# An antibody Fv against a bacterial DUF2442 domain-containing protein

The starting design is an antibody Fv that sits against a bacterial DUF2442 domain-containing protein, using both its heavy chain (HC) and light chain (LC).

Target sequence: MNTLISAEAKAQEVKITNEDLIVTLIDSREIKIPLVWFPKLFHATKAQRKKFRFIGNGIGIHWPSIDEDLSVPALLRI

Starting design: VH: QVQLVQSGAEVKKPGSSVKVSCKASGGTFSRLIISWVRQAPGQGLEYLGEVAVFAGIANYNKKFKGRVTITADKSTSTAYMELSSLRSEDTAVYYCARDDPGKSFSDFYIDYWGQGTMVTVSS VL: DVVMTQSPLSLPVTLGQPASISCRSSQSFQYSFQKKLFNWFQQRPGQSPRRLIYKVSNRYSGVPDRFSGSGSGTDFTLKISRVEAEDVGVYYCMQGFLLPLTFGQGTKLEIK

Here is the predicted structure of the unmutated complex.
Amino acid sequence: MNTLISAEAKAQEVKITNEDLIVTLIDSREIKIPLVWFPKLFHATKAQRKKFRFIGNGIGIHWPSIDEDLSVPALLRI
Amino acid sequence: QVQLVQSGAEVKKPGSSVKVSCKASGGTFSRLIISWVRQAPGQGLEYLGEVAVFAGIANYNKKFKGRVTITADKSTSTAYMELSSLRSEDTAVYYCARDDPGKSFSDFYIDYWGQGTMVTVSS
Amino acid sequence: DVVMTQSPLSLPVTLGQPASISCRSSQSFQYSFQKKLFNWFQQRPGQSPRRLIYKVSNRYSGVPDRFSGSGSGTDFTLKISRVEAEDVGVYYCMQGFLLPLTFGQGTKLEIK
Repeated sequence: MNTLISAEAKAQEVKITNEDLIVTLIDSREIKIPLVWFPKLFHATKAQRKKFRFIGNGIGIHWPSIDEDLSVPALLRI
Repeated sequence: QVQLVQSGAEVKKPGSSVKVSCKASGGTFSRLIISWVRQAPGQGLEYLGEVAVFAGIANYNKKFKGRVTITADKSTSTAYMELSSLRSEDTAVYYCARDDPGKSFSDFYIDYWGQGTMVTVSS
Repeated sequence: DVVMTQSPLSLPVTLGQPASISCRSSQSFQYSFQKKLFNWFQQRPGQSPRRLIYKVSNRYSGVPDRFSGSGSGTDFTLKISRVEAEDVGVYYCMQGFLLPLTFGQGTKLEIK
């Protein structure tokens, strides 16, 4: 359970709805987190939310236009 | 005004269990991650695990092999850590510590510590 | 687990002189999102640990400006520009990037 979190915690897909940040891991698990917990993403435009890139083969997600960086392993803590 | 207040010192026999409480005040309890860290006499800091209060999701250090249970009670703003099958090596001061990311859950760092709870395991 | 290795483990310092504490991680924290999760704590004699530095280099409110942090990759440093008597204690680095959270062994700072 928790042992797999760090070794397998790489993102392959990100979706942002009006309510949630949804991160799909390379093993197909989904992490769904309330978007309000990420104020930079919550207040961003749809265009800004779509402009992201994966870093370190998916261990990080970066949104350049809003300067938001997320650690994918750290997201599994919530 | 932020404060973490832990339950008092305990003396336990090997094979028993101990449950330490950590009452949080100041801030919004439901947004916190409460971590538990111990320090054996004269030794460094060792992470046991944590609970993300909102979802009730706990993460544990595998070193403890299922001996640790960490929970949170939103109604009393109190987190608990229970360590079972106590051994003499478990003699330590047990701290709770909080992570309140404030503006974003992308910024995890421990900002406040409890006063510590001494747990002594002896025959 | 990420291993955090501090040096020195014992640091006697003359009052008013600088001090430097090294923390080396077994994994590289080269990206900004990783470095955000690197912290320093101070534990004075007989007290709980207390917050000192977050995100490698940011002082918490109430931490004197004589404390500074720096680093990237595997190597991180805490510096005290002029040691005061109140700085006596044990200093710990911590990483929060990968669970379990791990601490350095601690560096005991003493006035000689």

All structures and outcomes here come from computation, with nothing measured at the bench. Numbering runs sequentially along each chain. Binder residues carry HC or LC, and unprefixed residues belong to the target.

HC Glu50 forms a salt bridge with Arg77, while HC Ile33, HC Ala52 and HC Phe108 gather around the terminal Ile78. HC Phe54 and HC Phe105 meet the helical Trp37, the latter adding a hydrogen bond between backbones. LC Phe33 lies across the strand residues Ile55, Ile59, Gly60 and Asp69 to Ser71.

## CDR-H2, CDR-L1 and neighbouring loops

The first variant combines HC Ile57Leu, HC Ser104Leu and LC Gln34Tyr, and is a poorer predicted binder than the start, which remains the reference. LC Tyr34 settles against Ile59, and HC Leu57 skims Asn2 and Leu76 instead of Ile78. In CDR-H3, however, HC Leu104 loses serine's light contacts, and the hydrogen bonds to Trp37 and Glu68 disappear. Disturbing that loop may outweigh the new packing.

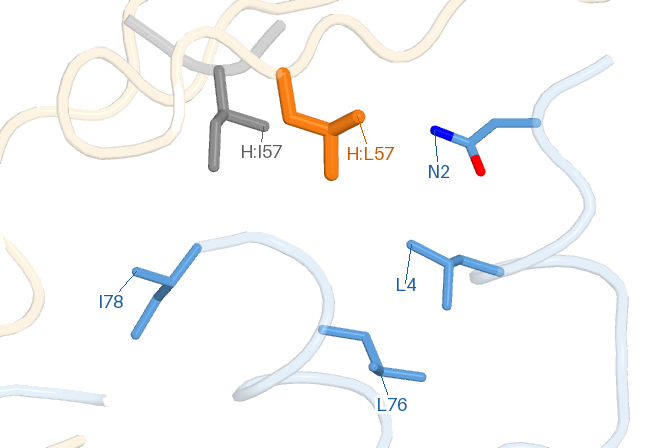
HC Ile57Leu near Asn2, Leu4, Leu76 and Ile78, with the old side chain gray, the new one orange and target residues blue. These views use one predicted model apiece and draw its polar contacts as dashes; a bond that most other predictions lack is treated as absent in the text.

Pairing HC Arg31Gln in CDR-H1 with LC Lys36Asp in CDR-L1 is predicted to be tolerated, leaving the reference unchanged. Either residue at HC 31 only grazes Trp37. LC Asp36 gives up lysine's hydrogen bond to the Asp69 backbone, and HC Phe105 trades Trp37 for Leu70 and Ala74. The new packing may offset the losses.

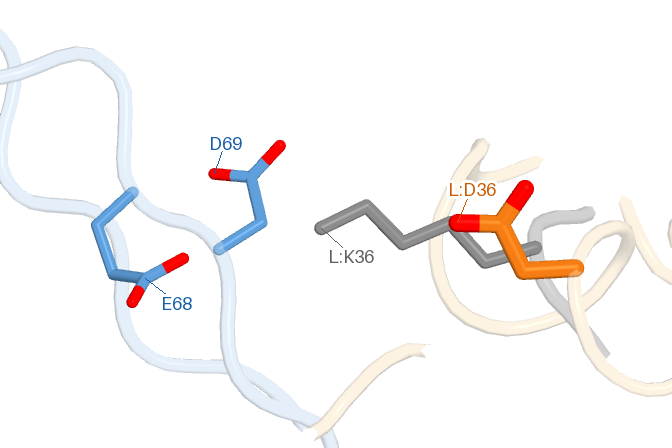
LC Lys36Asp beside Glu68 and Asp69.

HC Ala58Leu with LC Gln34Met gives a better predicted binder and becomes the reference. The larger HC Leu58 just reaches Asn2 and Thr3, where alanine has no steady contact. LC Met34 lets go of Ile59, which LC Phe97 now covers, and CDR-L3 loses its contacts with Ser6. These modest exchanges do not clearly explain the gain.

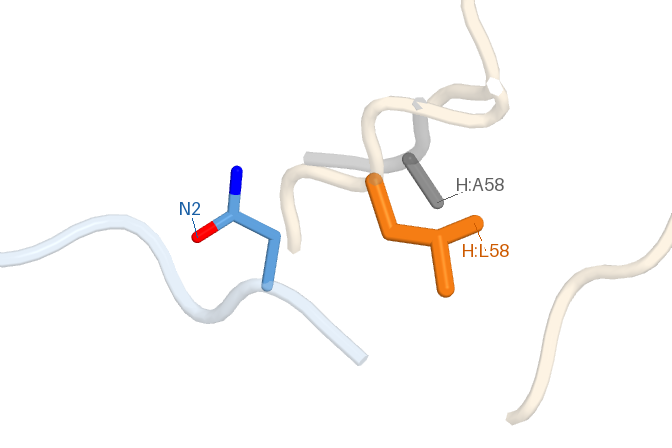
HC Ala58Leu beside Asn2.

Together, HC Ile57Gln and LC Phe33Met are predicted to be damaging. HC Ile57 rests on Arg77 in the reference, whereas glutamine moves to Ile78. LC Met33 stays on the strands but exchanges Ile59 for Leu70, and the backbone bond to Trp37 is lost. A flexible side chain may cover the strands less well than a flat ring.

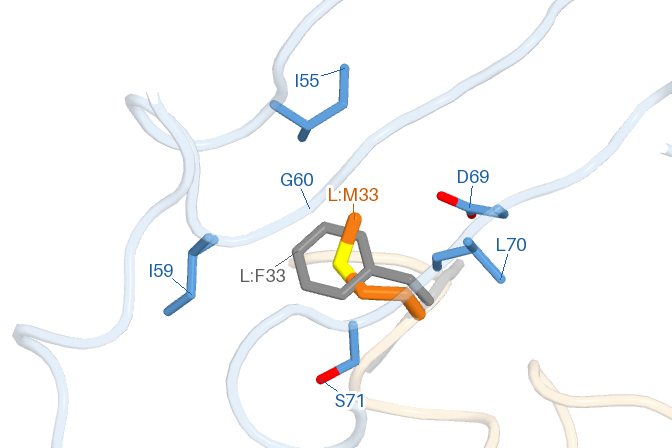
LC Phe33Met with Ile55, Ile59, Gly60 and Asp69 to Ser71.

With LC Tyr31Arg and LC Leu37Pro, both in CDR-L1, the Fv is a poorer predicted binder. Arginine keeps tyrosine's contact with Ile55 but misses Gly56, and proline loses a faint touch on Ser71. Some HC packing on Ile78 also goes, as does the backbone bond to Trp37. Proline restricts the backbone, so a reshaped loop may be shifting the whole Fv.

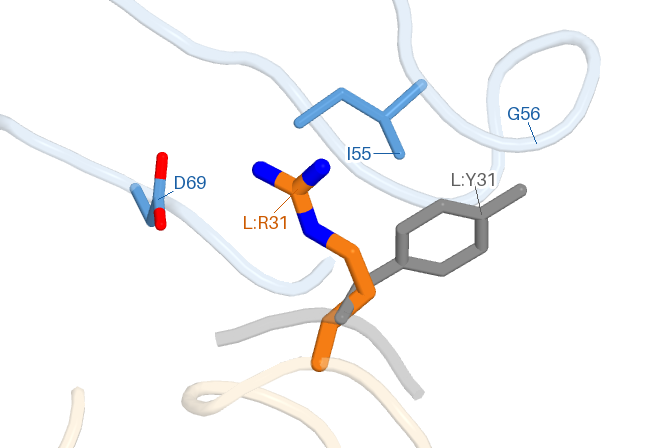
LC Tyr31Arg near Ile55, Gly56 and Asp69.

## Around Arg77, Trp37 and the strands

The CDR-H2 pair HC Glu50Asp and HC Ile57Trp is predicted to be severely damaging. Both original residues engage Arg77, through a salt bridge and packing respectively. The variant cannot be placed reliably on the target, so its contacts are unknown. Shortening the acid while adding a bulky ring nearby could spoil the fit around the arginine.

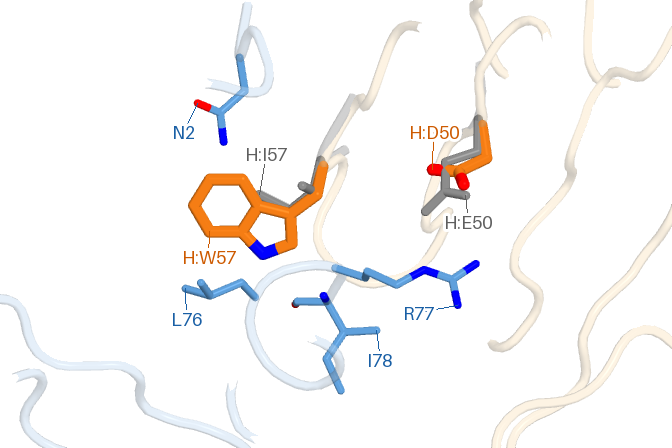
HC Ile57Trp and HC Glu50Asp laid onto the reference pose, with Asn2, Leu76, Arg77 and Ile78.

A variant carrying HC Ala52Gln, HC Phe105Tyr and LC Leu37Thr is a far poorer predicted binder. In the reference, HC Ala52 sits against Ile78, HC Phe105 spans Trp37, Phe38 and Ile78, and LC Leu37 brushes Ser71. No dependable complex emerges. Glutamine may be too large for alanine's place, although its effect is not isolated.

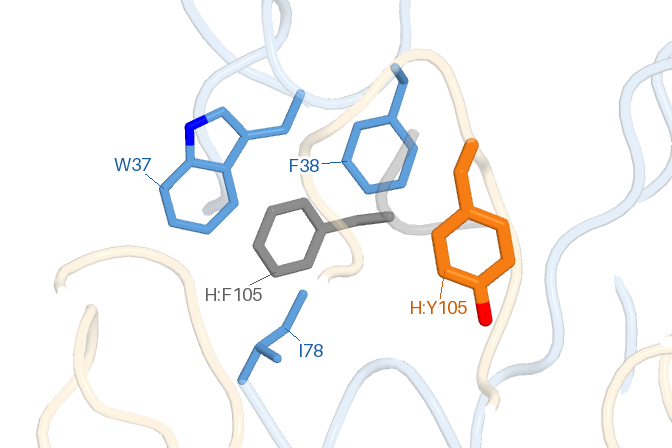
HC Phe105Tyr laid onto the reference pose, with Trp37, Phe38 and Ile78.

Combining HC Leu58Gln, LC Phe33Arg and LC Leu99Trp is predicted to be strongly damaging. The mutations replace the light contact near Asn2, the ring on the strands and the CDR-L3 leucine against Arg77, and the resulting placement is uncertain. A charge on the isoleucine patch or crowding at Arg77 could be responsible.

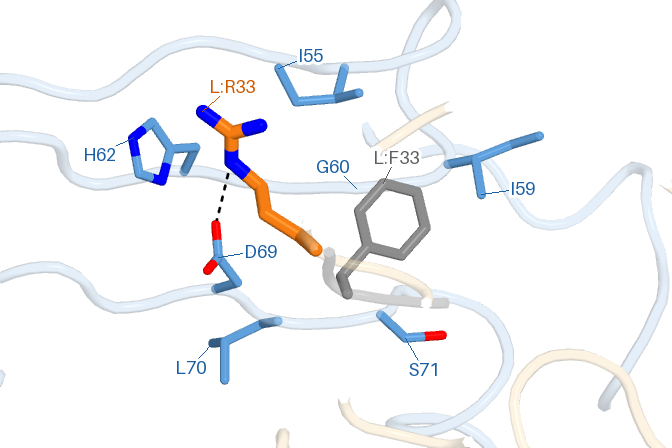
LC Phe33Arg with Ile55, Ile59, Gly60, His62 and Asp69 to Ser71.

HC Ile33Leu, LC Lys36Arg and LC Leu99Tyr make a much poorer predicted binder. In the reference, HC Ile33 touches Arg77 and Ile78, LC Lys36 forms a salt bridge with Glu68, and LC Leu99 flanks Arg77. The variant has no trustworthy pose. The first two mutations preserve chemical character, which casts some suspicion on the ring at LC 99, though shape changes at all three sites.

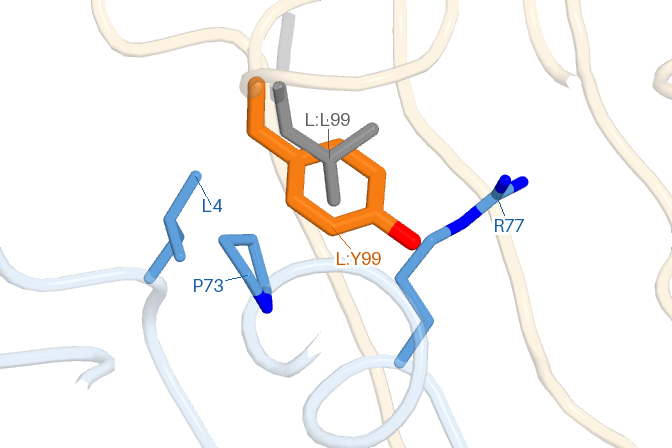
LC Leu99Tyr laid onto the reference pose, with Leu4, Pro73 and Arg77.

Introducing HC Phe105Ile and LC Phe33Tyr is predicted to be highly damaging. The original rings cover the Trp37 patch and the strands respectively, and without them no convincing arrangement is found. Branched isoleucine may fit poorly against Trp37, or the added hydroxyl may lack room on the strands.

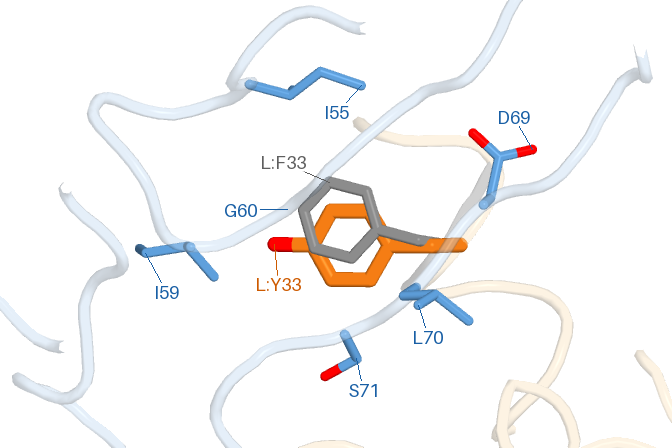
LC Phe33Tyr with Ile55, Ile59, Gly60 and Asp69 to Ser71.

HC Glu50Asp returns with LC Gly96Glu in CDR-L3, producing a far poorer predicted binder. The contacts do not explain this: HC Asp50 keeps the salt bridge to Arg77, LC Glu96 adds another where glycine hardly reaches, and LC Leu101 joins the packing. Burying acids close together might cost more than the extra bridge returns.

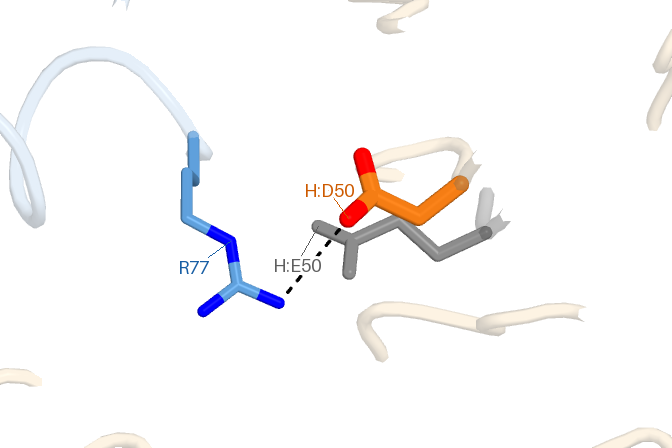
HC Glu50Asp beside Arg77.

The pairing of HC Phe105Tyr and LC Leu37Phe is predicted to be advantageous, and both enter the reference. HC Tyr105 preserves the backbone bond to Trp37 and the packing with Trp37, Phe38 and Ile78. LC Phe37 lies against Ser71 and Ala74, where leucine only brushes Ser71. That fuller contact plausibly outweighs the loss of HC Ile33's packing and LC Ser32's hydrogen bond to Asp69, although neither mutation is tested alone.

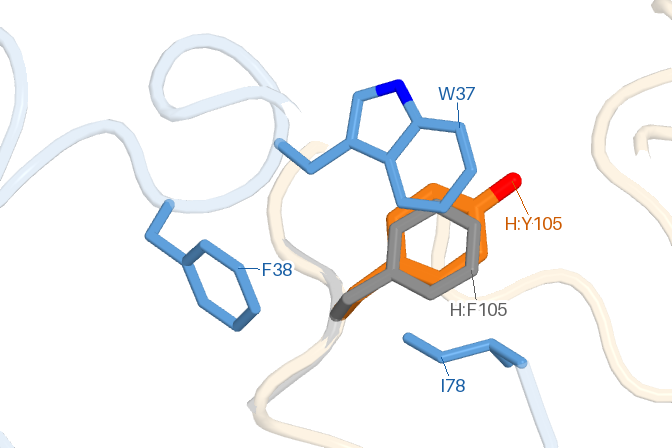
HC Phe105Tyr with Trp37, Phe38 and Ile78.

## The loops surrounding Ile78

Adding HC Ala55Ser, HC Asp100Ser and LC Gly96Ser yields a better predicted binder, which becomes the reference. HC Ser55 turns a marginal contact into a hydrogen bond with the Ile78 backbone. HC 100 stays clear of the target and LC 96 still only grazes Arg77, but HC Asp99 gains a salt bridge to that arginine, perhaps helped by removal of the neighbouring acid. Packing also shifts: HC Phe54 and HC Ser106 pick up Ile78 and Phe38 respectively, as HC Tyr105 leaves both and HC Ala52 leaves Ile78. The new polar bonds may account for the gain.

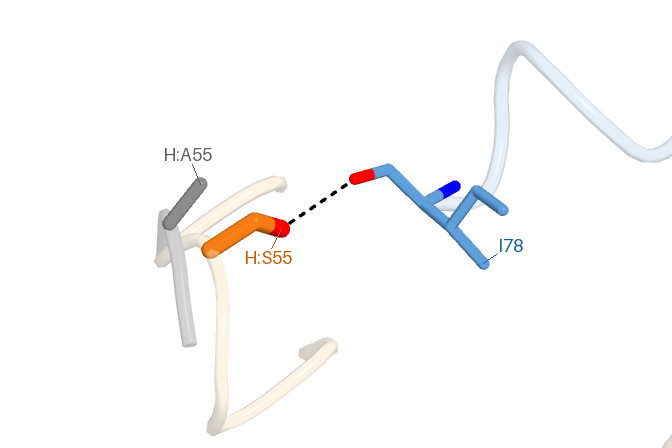
HC Ala55Ser beside Ile78.

HC Ser55Ile, HC Asp99Ser and LC Leu99Asp are together predicted to be severely damaging. They remove the hydroxyl that bonds to Ile78, an acid paired with Arg77 and the leucine resting against it. No reliable pose is obtained, suggesting that an acid at LC 99 does not make up for these losses.

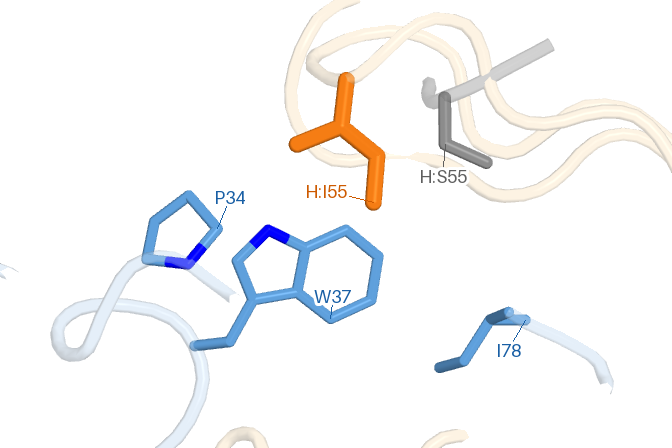
HC Ser55Ile near Pro34, Trp37 and Ile78.

The variant with HC Ala52Trp, HC Phe54Asn and HC Tyr105Phe is a much poorer predicted binder. Its position on the target is unresolved. Phenylalanine at HC 105 serves in earlier references, so the likelier causes are tryptophan's bulk near Arg77 and the loss of the HC Phe54 ring from Trp37 and Ile78.

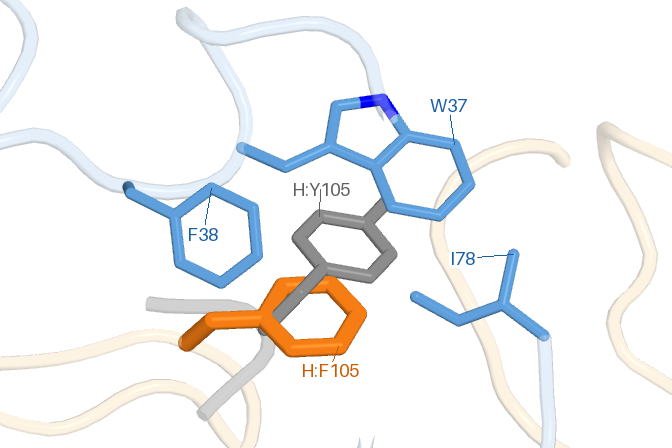
HC Tyr105Phe with Trp37, Phe38 and Ile78.

## The whole interface

The best design carries HC Ala55Ser, HC Ala58Leu, HC Asp100Ser, HC Phe105Tyr, LC Gln34Met, LC Leu37Phe and LC Gly96Ser. It is a far better predicted binder than the start, with a confidently modelled interface.

Final design: VH: QVQLVQSGAEVKKPGSSVKVSCKASGGTFSRLIISWVRQAPGQGLEYLGEVAVFSGILNYNKKFKGRVTITADKSTSTAYMELSSLRSEDTAVYYCARDSPGKSYSDFYIDYWGQGTMVTVSS VL: DVVMTQSPLSLPVTLGQPASISCRSSQSFQYSFMKKFFNWFQQRPGQSPRRLIYKVSNRYSGVPDRFSGSGSGTDFTLKISRVEAEDVGVYYCMQSFLLPLTFGQGTKLEIK

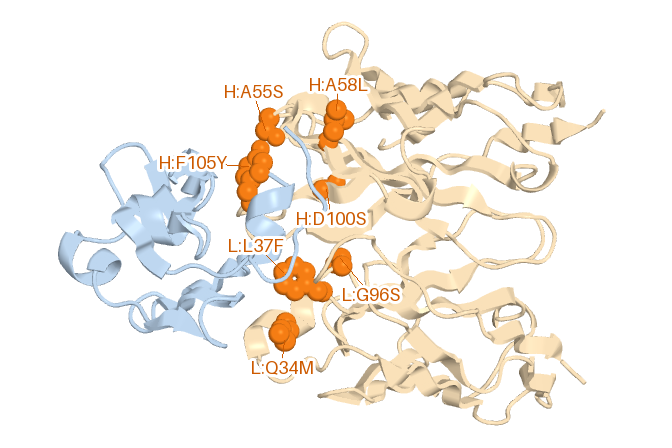
The final complex, with the target pale blue, the binder pale orange and side chains that differ from the start as orange spheres.

The predictions favor a binder that holds Arg77 with the acids HC Glu50 and HC Asp99, flanked by aliphatic HC Ile33 and LC Leu99. At Ile78 they favor a small hydrogen-bonding residue at HC 55, with nonpolar cover from HC Ile57 and HC Phe108. Aromatic rings carry much of the rest: HC Phe54 and tyrosine or phenylalanine at HC 105 on Trp37, LC Tyr31 and LC Phe33 around Ile55, and LC Phe37 against Ser71 and Ala74. Every improved variant keeps the backbone bond to Trp37.

Because the mutations come in groups, individual liabilities are inferred. The predictions point away from bulky residues at HC 52, a shorter acid at HC 50, rings or an acid at LC 99, proline at LC 37, and replacement of HC Ile57 or LC Phe33. They favor keeping the fit around Arg77 intact over crowding it with larger side chains.